Our target was a DUF995 domain-containing protein from Pseudomonadota, and the site was a patch of strands and adjoining loops that mixed aromatic, aliphatic and charged side chains. The binder was a nanobody, numbered here sequentially along its chain. Every structure and every verdict on binding came from a prediction, with nothing measured.

Target: MKLNVCAARWSFAVATLAVAFNTTAADKGWLKLRGTALTQAFTNQDFGDGVHFAYQFLERGDLRGTDMGRPTQGYWRVAGSELCWRWTKSRDPEACYEVRQQGASIRLFLDGQEVLTGKLTPLSPKPMEVTR

Starting nanobody: ELQLVESGGGLVQAGGSLTVSCAASGRTRSVISMAWSRQAPGKERELVAGIFPYGDTYYADTVKGRFTISRDNAKNTLYLQMNSLKPEDTAMYYCAASHFMFATRLEDFAYWGQGTQVTVSG

Co-folded model of the target and the binder:
Amino acid sequence: MKLNVCAARWSFAVATLAVAFNTTAADKGWLKLRGTALTQAFTNQDFGDGVHFAYQFLERGDLRGTDMGRPTQGYWRVAGSELCWRWTKSRDPEACYEVRQQGASIRLFLDGQEVLTGKLTPLSPKPMEVTR
Amino acid sequence: ELQLVESGGGLVQAGGSLTVSCAASGRTRSVISMAWSRQAPGKERELVAGIFPYGDTYYADTVKGRFTISRDNAKNTLYLQMNSLKPEDTAMYYCAASHFMFATRLEDFAYWGQGTQVTVSG
Repeated sequence: MKLNVCAARWSFAVATLAVAFNTTAADKGWLKLRGTALTQAFTNQDFGDGVHFAYQFLERGDLRGTDMGRPTQGYWRVAGSELCWRWTKSRDPEACYEVRQQGASIRLFLDGQEVLTGKLTPLSPKPMEVTR
Repeated sequence: ELQLVESGGGLVQAGGSLTVSCAASGRTRSVISMAWSRQAPGKERELVAGIFPYGDTYYADTVKGRFTISRDNAKNTLYLQMNSLKPEDTAMYYCAASHFMFATRLEDFAYWGQGTQVTVSG
């Protein structure tokens, strides 16, 4: 009597895997952002920690959000390798930070010292009730 | 290299007022958030009031409404105005600084002054 061949195959797995894994699995460290990459990373993003702040970096350089639950507004720009911002009602001068990214996570540095950490989340382009 | 030096402590009568100050010098760019803490004899150090870089503040419940924290960024100076002082406010008052923008716990503060004594006589 000849043997039977087990041929349990799933042939379609190839298309699903190739795209999803490569970027997240390869990043083991923090990348310093600068220039266009820094602008693209923050444009139309909410940067927040879920506790203290949520800052929205709008495409035209407007900055809006909340700080300890209170509304705030200002302006942002990229200067070389730094992310800079100023709050409209603050007397403080514009402040500039080095930025490092790992996935959605962001760390801001001043003179080599981490001063703020949070996550980027895309701003919603659609209304909540779009399907109605 | 960052130095925090408190001043303005002293003896004050119950119901009185006192302002303590903290001057930051040296590597002042590391000073992002600031706070006052206090330690009474035989007690653990506790945060009294804090201030974030853009002006928002917080207070311990025991001092809320009586104490006001403020900051002059141009002078790198932190203030604590203490009104309606009680004997229970007697403590060594410490200035603290953090490189974090949102420092709200003792462990968030890496830089400390030597303290200034406030004594409230009843």

On the target, the strands supplied F53, Y55, D67, R70, W85, W87, Y97, L110 and Q113 through L116, while the loops supplied H52, M68, D92 and D111. Each trial changed the running best nanobody, and changes were carried forward only if they improved on it.

## Trial 1: D56 and F100

Applied to the starting binder, D56->S/F100->K was predicted to benefit binding, and it became the running best. In CDR2, D56 had rested against target M68, close to the like charge of target D67. Serine only brushed target M68 and R70. In CDR3, F100 had grazed target E114 and V115, and lysine grazed just V115. I suspect relief of charge repulsion, though neither change was tried alone.

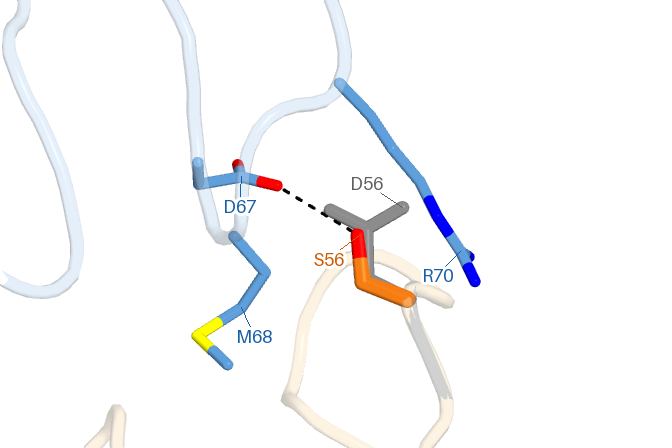
D56->S near target D67, M68 and R70, with the old binder laid onto the new pose, the old side chain gray, the new one orange and target residues blue. Each close-up shows one of several predicted models, with close polar atoms joined by dashes; a bond that most other predictions lack is treated as absent in the text.

## Trial 2: R29

With R29->G, predicted affinity fell far below the running best. This CDR1 arginine had lain against target D111 and formed a salt bridge with it. Glycine, with neither the reach nor the charge, held no lasting contact, and the nanobody shifted on the target.

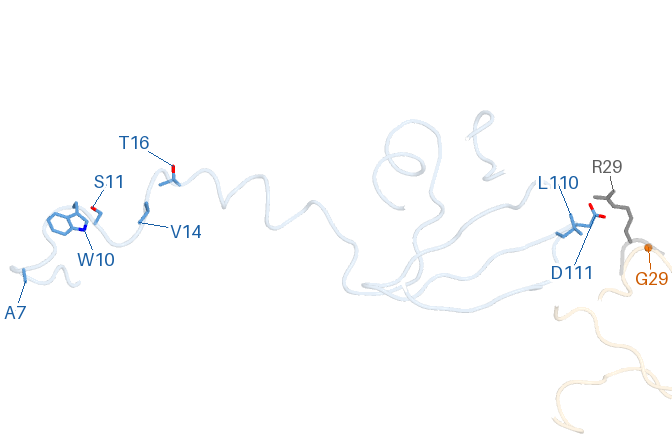
R29->G, with target residues including W10, L110 and D111.

## Trial 3: R27 and R29

If I had to sum up the prediction for R27->H/R29->V, it'd be far worse. In CDR1, R27 had held no regular contact, whereas R29 had paired with target D111. The variant couldn't be placed reliably, so the missing salt bridge was only the likelier suspect.

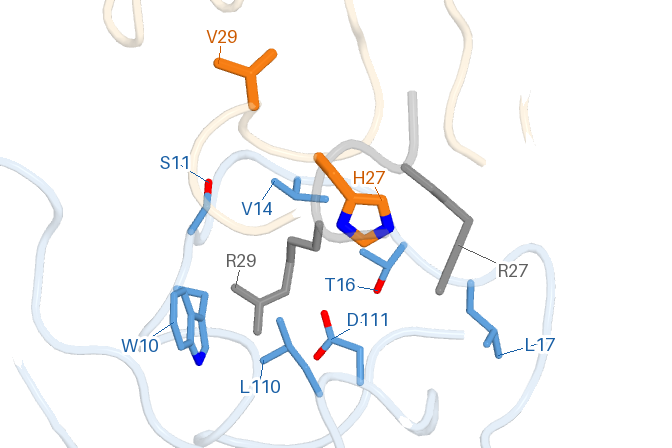
R27->H/R29->V laid onto the earlier pose, with target residues including L17, L110 and D111.

## Trial 4: S56 and M101

S56->T/M101->L was predicted to be detrimental to binding. Threonine settled against target M68. In CDR3, M101 had nestled among target Y97, V115 and L116, with a backbone hydrogen bond to V115. Leucine kept all of that except Y97, and binder R29 lost its packing against target D111. Perhaps leucine lacked the reach, but threonine may have shared the blame.

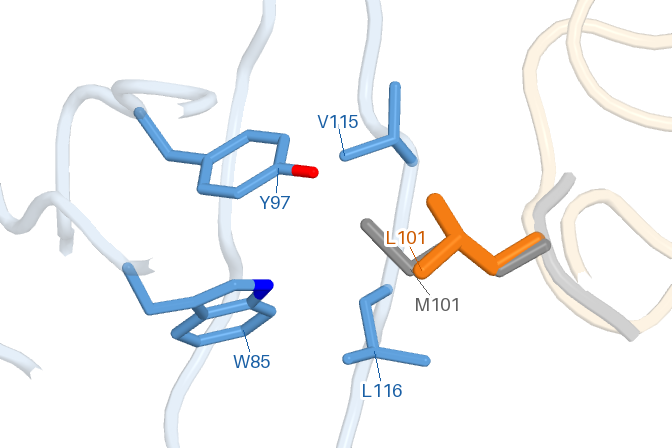
M101->L beside target W85, Y97, V115 and L116.

## Trial 5: R29

With R29->V alone, computed affinity dropped far below the running best. No dependable pose emerged, even with binder R27 intact. Valine, like glycine, can't form a salt bridge with target D111, which suggested that the charge pair helped anchor CDR1.

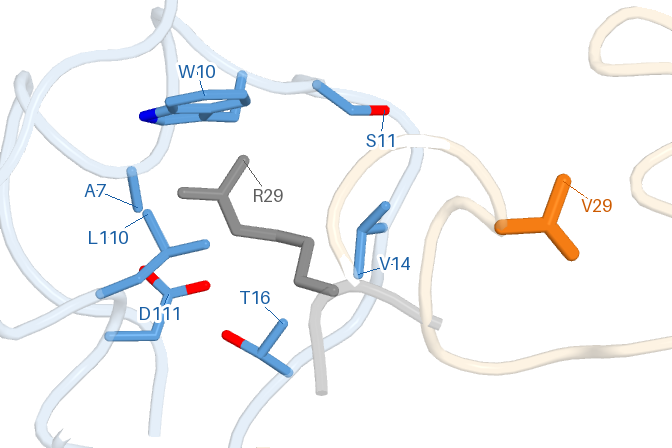
R29->V laid onto the earlier pose, with target residues including W10, L110 and D111.

## Trial 6: I32

In a word, the prediction for I32->Q was better, and it joined the running best. Both side chains leaned on target V115 from CDR1. The gains appeared elsewhere: binder S30 now met target Q113, and binder M101 reached target W85. The more flexible glutamine may have let its neighbors settle closer.

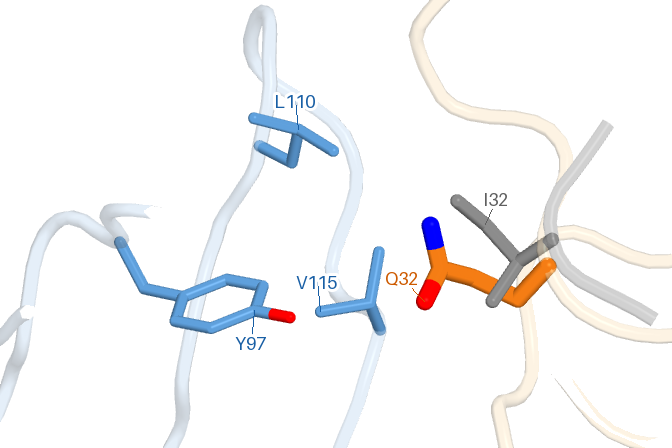
I32->Q beside target Y97, L110 and V115.

## Trial 7: M101

Applied to this binder, M101->I was predicted to be severely detrimental. Isoleucine still touched target Y97, V115 and L116, but lost W85 and the backbone hydrogen bond to V115. The pose moved, and binder R29 no longer packed against target D111. Branching next to the backbone probably fitted poorly where the two main chains met.

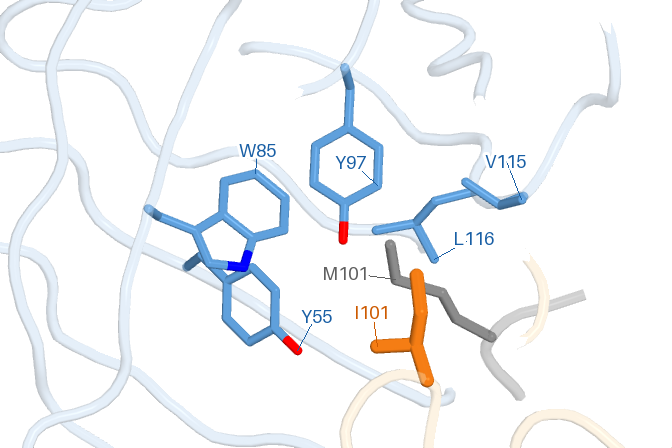
M101->I among target Y55, W85, Y97, V115 and L116.

## Trial 8: R27 and P53

With R27->N/P53->N, modelled affinity decreased sharply from the running best. R27 in CDR1 had only skimmed target D111 and Q113, and P53 in CDR2 had skimmed target D92. The variant had no trustworthy pose, and such light contacts didn't explain the loss. Proline may have been shaping its loop.

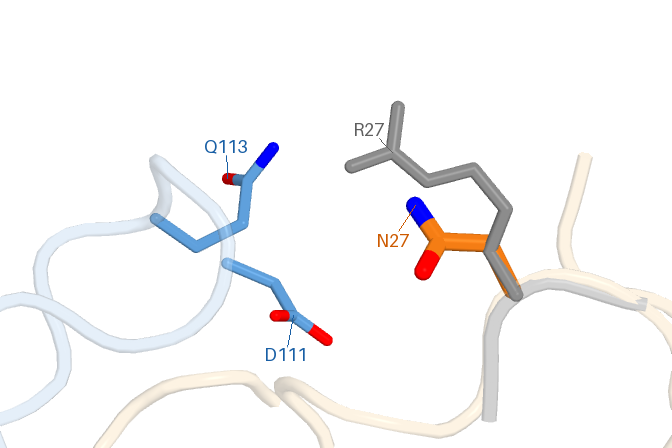
R27->N laid onto the earlier pose, near target D111 and Q113.

## Trial 9: F52

My one word for the F52->E prediction would be worse. The CDR2 ring had rested on target M68, which glutamate hardly reached. A charged carboxylate was presumably a poor partner for that greasy methionine.

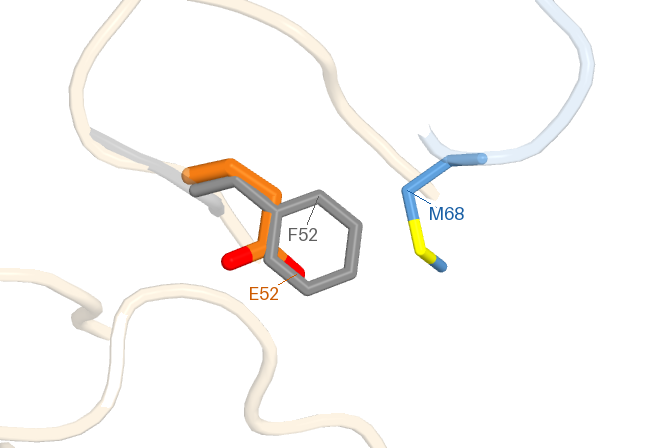
F52->E beside target M68.

## Trial 10: H99

H99->Q was predicted to hurt binding. Both side chains sat against target Q113 from CDR3. Binder S56 gained contact with target M68, while binder S30 lost its hold on Q113. That trade may have been unfavorable, but the contact at position 99 itself explained little.

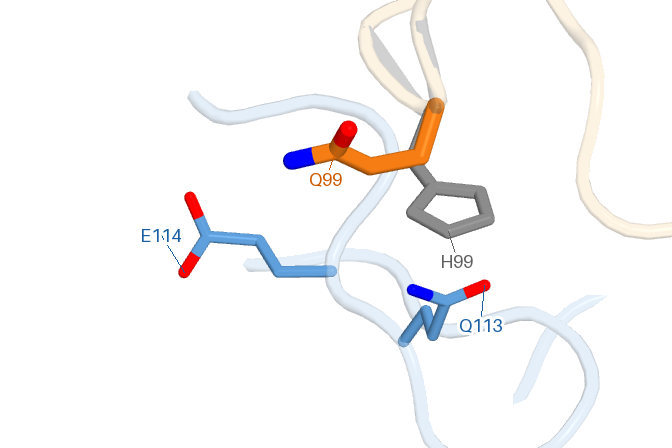
H99->Q beside target Q113 and E114.

## Trial 11: Y54 and F102

With Y54->Q/F102->M, predicted affinity decreased relative to the running best. In CDR2, Y54 had touched target W87 and hydrogen-bonded to Y97; glutamine touched target D67 and W87 and bonded to Y55. In CDR3, F102 had spanned target H52, F53, D67, M68 and L116, and methionine gave up D67 and M68. Binder R29 and S30 also lost packing. Either change could have been responsible.

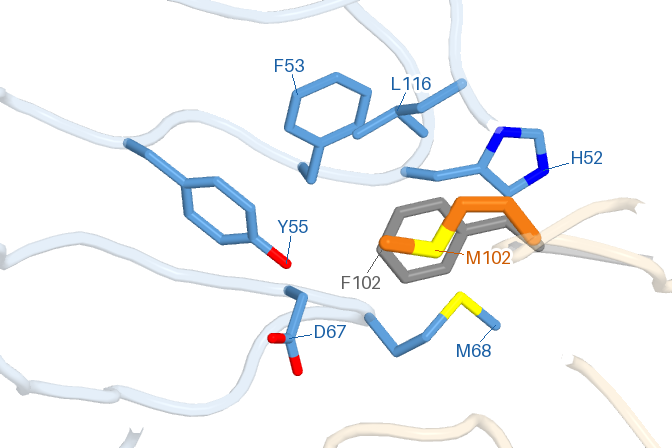
F102->M among target H52, F53, Y55, D67, M68 and L116.

## Trial 12: S30 and F102

I'd sum up the computed result of S30->F/F102->L as much worse. The small S30 in CDR1 had fitted against target L110 and Q113, where a ring might have been crowded. Leucine might also have underfilled the space by target H52 and F53. With two changes and an uncertain pose, I couldn't separate those ideas.

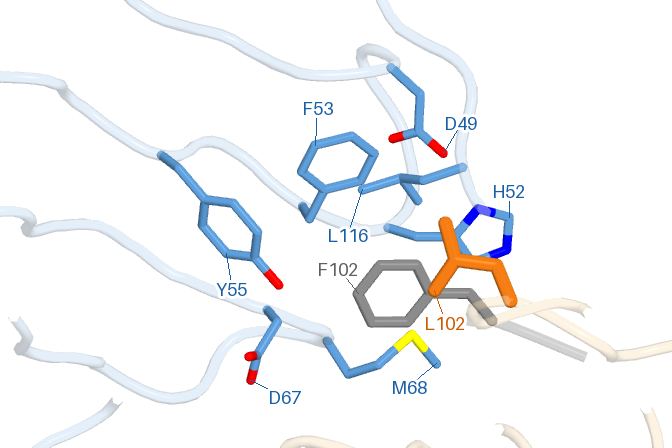
F102->L, with target residues including H52, F53, M68 and L116.

## Trial 13: H99

Applied to this binder, H99->R was predicted to weaken binding. Arginine kept the packing against target Q113 and even added a hydrogen bond to it, so the contacts didn't account for the result. Since glutamine had also lost ground, the compact histidine ring may have fitted better than a flexible chain.

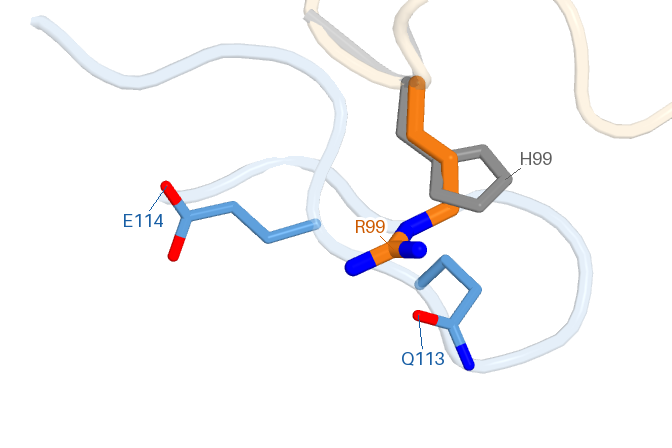
H99->R beside target Q113 and E114.

## Trial 14: M101

With M101->F, expected affinity fell far short of the running best. Methionine had threaded among target W85, Y97, V115 and L116, while the phenylalanine variant found no convincing placement. Taken with leucine and isoleucine, this suggested a space suited to a slender, unbranched chain.

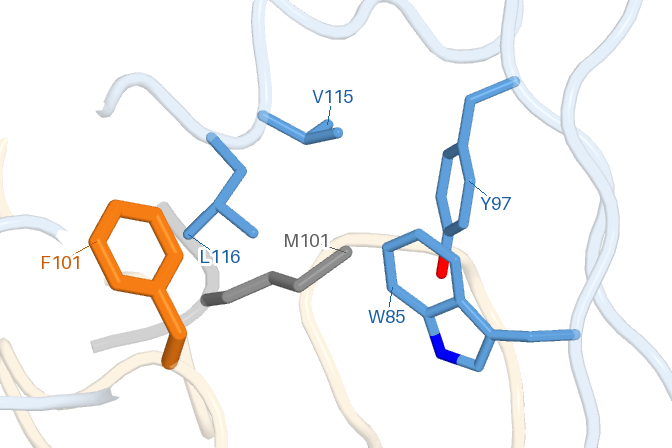
M101->F among target W85, Y97, V115 and L116.

## Trial 15: Y54

If I had to give the Y54->M prediction one word, it'd be better, and this became the running best. Methionine gave up tyrosine's contacts with target W87 and Y97 and lay against target D67 instead. Meanwhile, the binder's framework residue N73 gained packing against target D92. A slimmer side chain may have allowed a closer fit that outweighed the lost hydrogen bond.

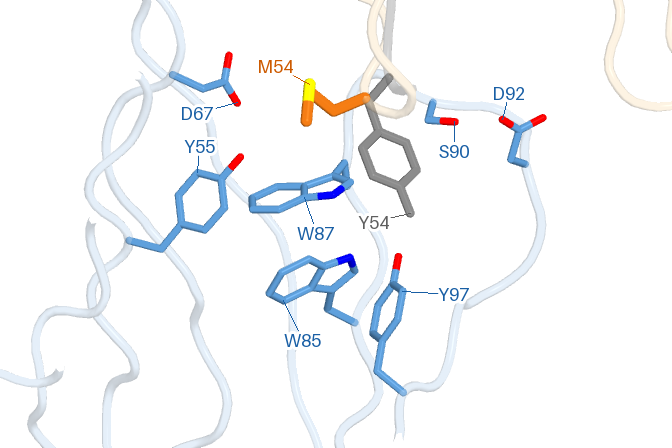
Y54->M, with target residues including D67, W87, D92 and Y97.

## Trial 16: M54 and T104

M54->G/T104->R was predicted to be detrimental to binding. Glycine lost the contact with target D67 and held no other. In CDR3, T104 had only brushed target H52 and M68, whereas arginine pressed against M68. Emptying position 54 plausibly cost more than that gained, though arginine could itself have hurt.

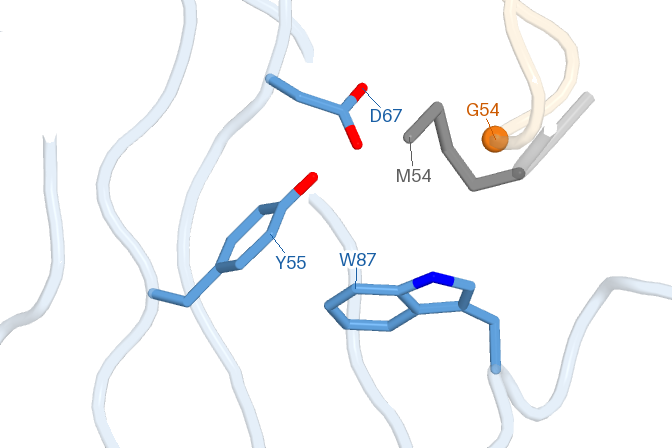
M54->G near target Y55, D67 and W87.

## Trial 17: F102

With F102->V, modelled affinity decreased greatly relative to the running best. Valine retained target H52 but lost F53, D67, M68 and L116, and binder S30 slipped off target Q113. This lone change gave the clearest sign that the site favored a large side chain at position 102.

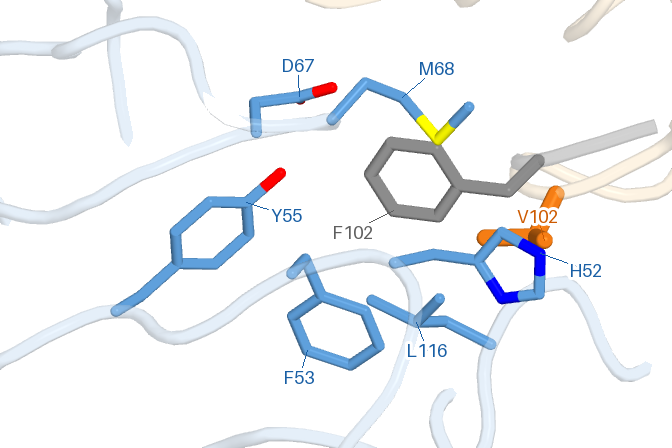
F102->V among target H52, F53, Y55, D67, M68 and L116.

## Trial 18: Y58

In a word, Y58->N was predicted to be neutral, so the running best kept its tyrosine. That CDR2 residue had made no persistent contact, and asparagine merely grazed target M68. Binder T104 gained packing against M68 too, without evident benefit.

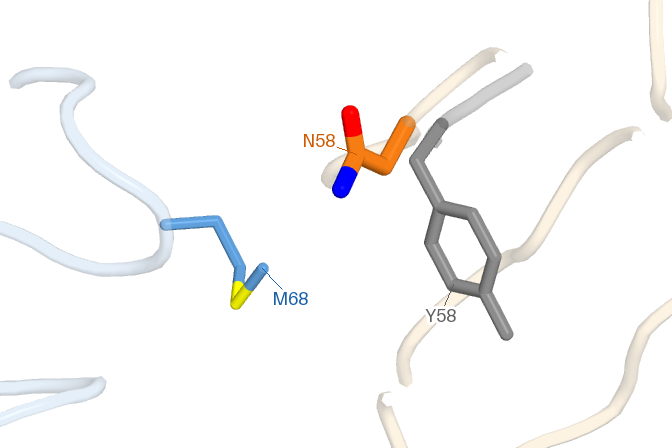
Y58->N near target M68.

## The overall best

The best design came from trial 15 and carried I32->Q/Y54->M/D56->S/F100->K. Its predicted binding was far better than the start's, and its interface was modelled with confidence.

Final nanobody: ELQLVESGGGLVQAGGSLTVSCAASGRTRSVQSMAWSRQAPGKERELVAGIFPMGSTYYADTVKGRFTISRDNAKNTLYLQMNSLKPEDTAMYYCAASHKMFATRLEDFAYWGQGTQVTVSG

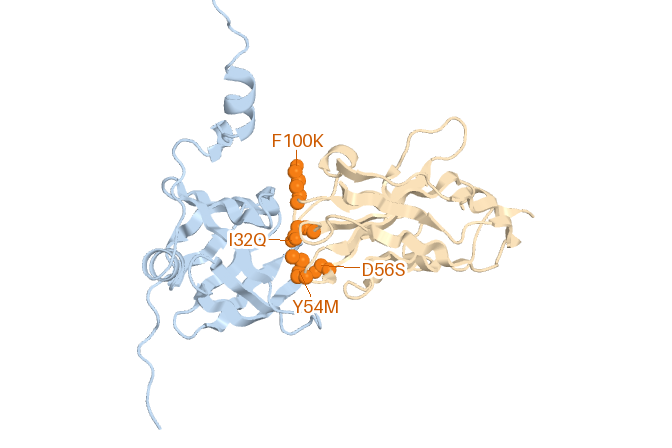
The whole final complex, with the target pale blue, the binder pale orange and the side chains that differ from the start as orange spheres.

So what did this target want? The predictions favored three anchors on the binder: arginine at 29 to pair with target D111, unbranched methionine at 101 to lie among target W85, Y97, V115 and L116 with its backbone bonded to V115, and a broad phenylalanine ring at 102 against target H52, F53, D67, M68 and L116.

Around those, they favored binder F52 on target M68, H99 on target Q113, Q32 on target V115 and M54 on target D67. Neutral S56 ended up hydrogen-bonded to target D67, although it shared its credit with binder K100.

They disfavored losing the arginine at 29, branching or a ring at 101, a smaller residue at 102, longer flexible chains at 99, and an acid at 52 or, probably, at 56.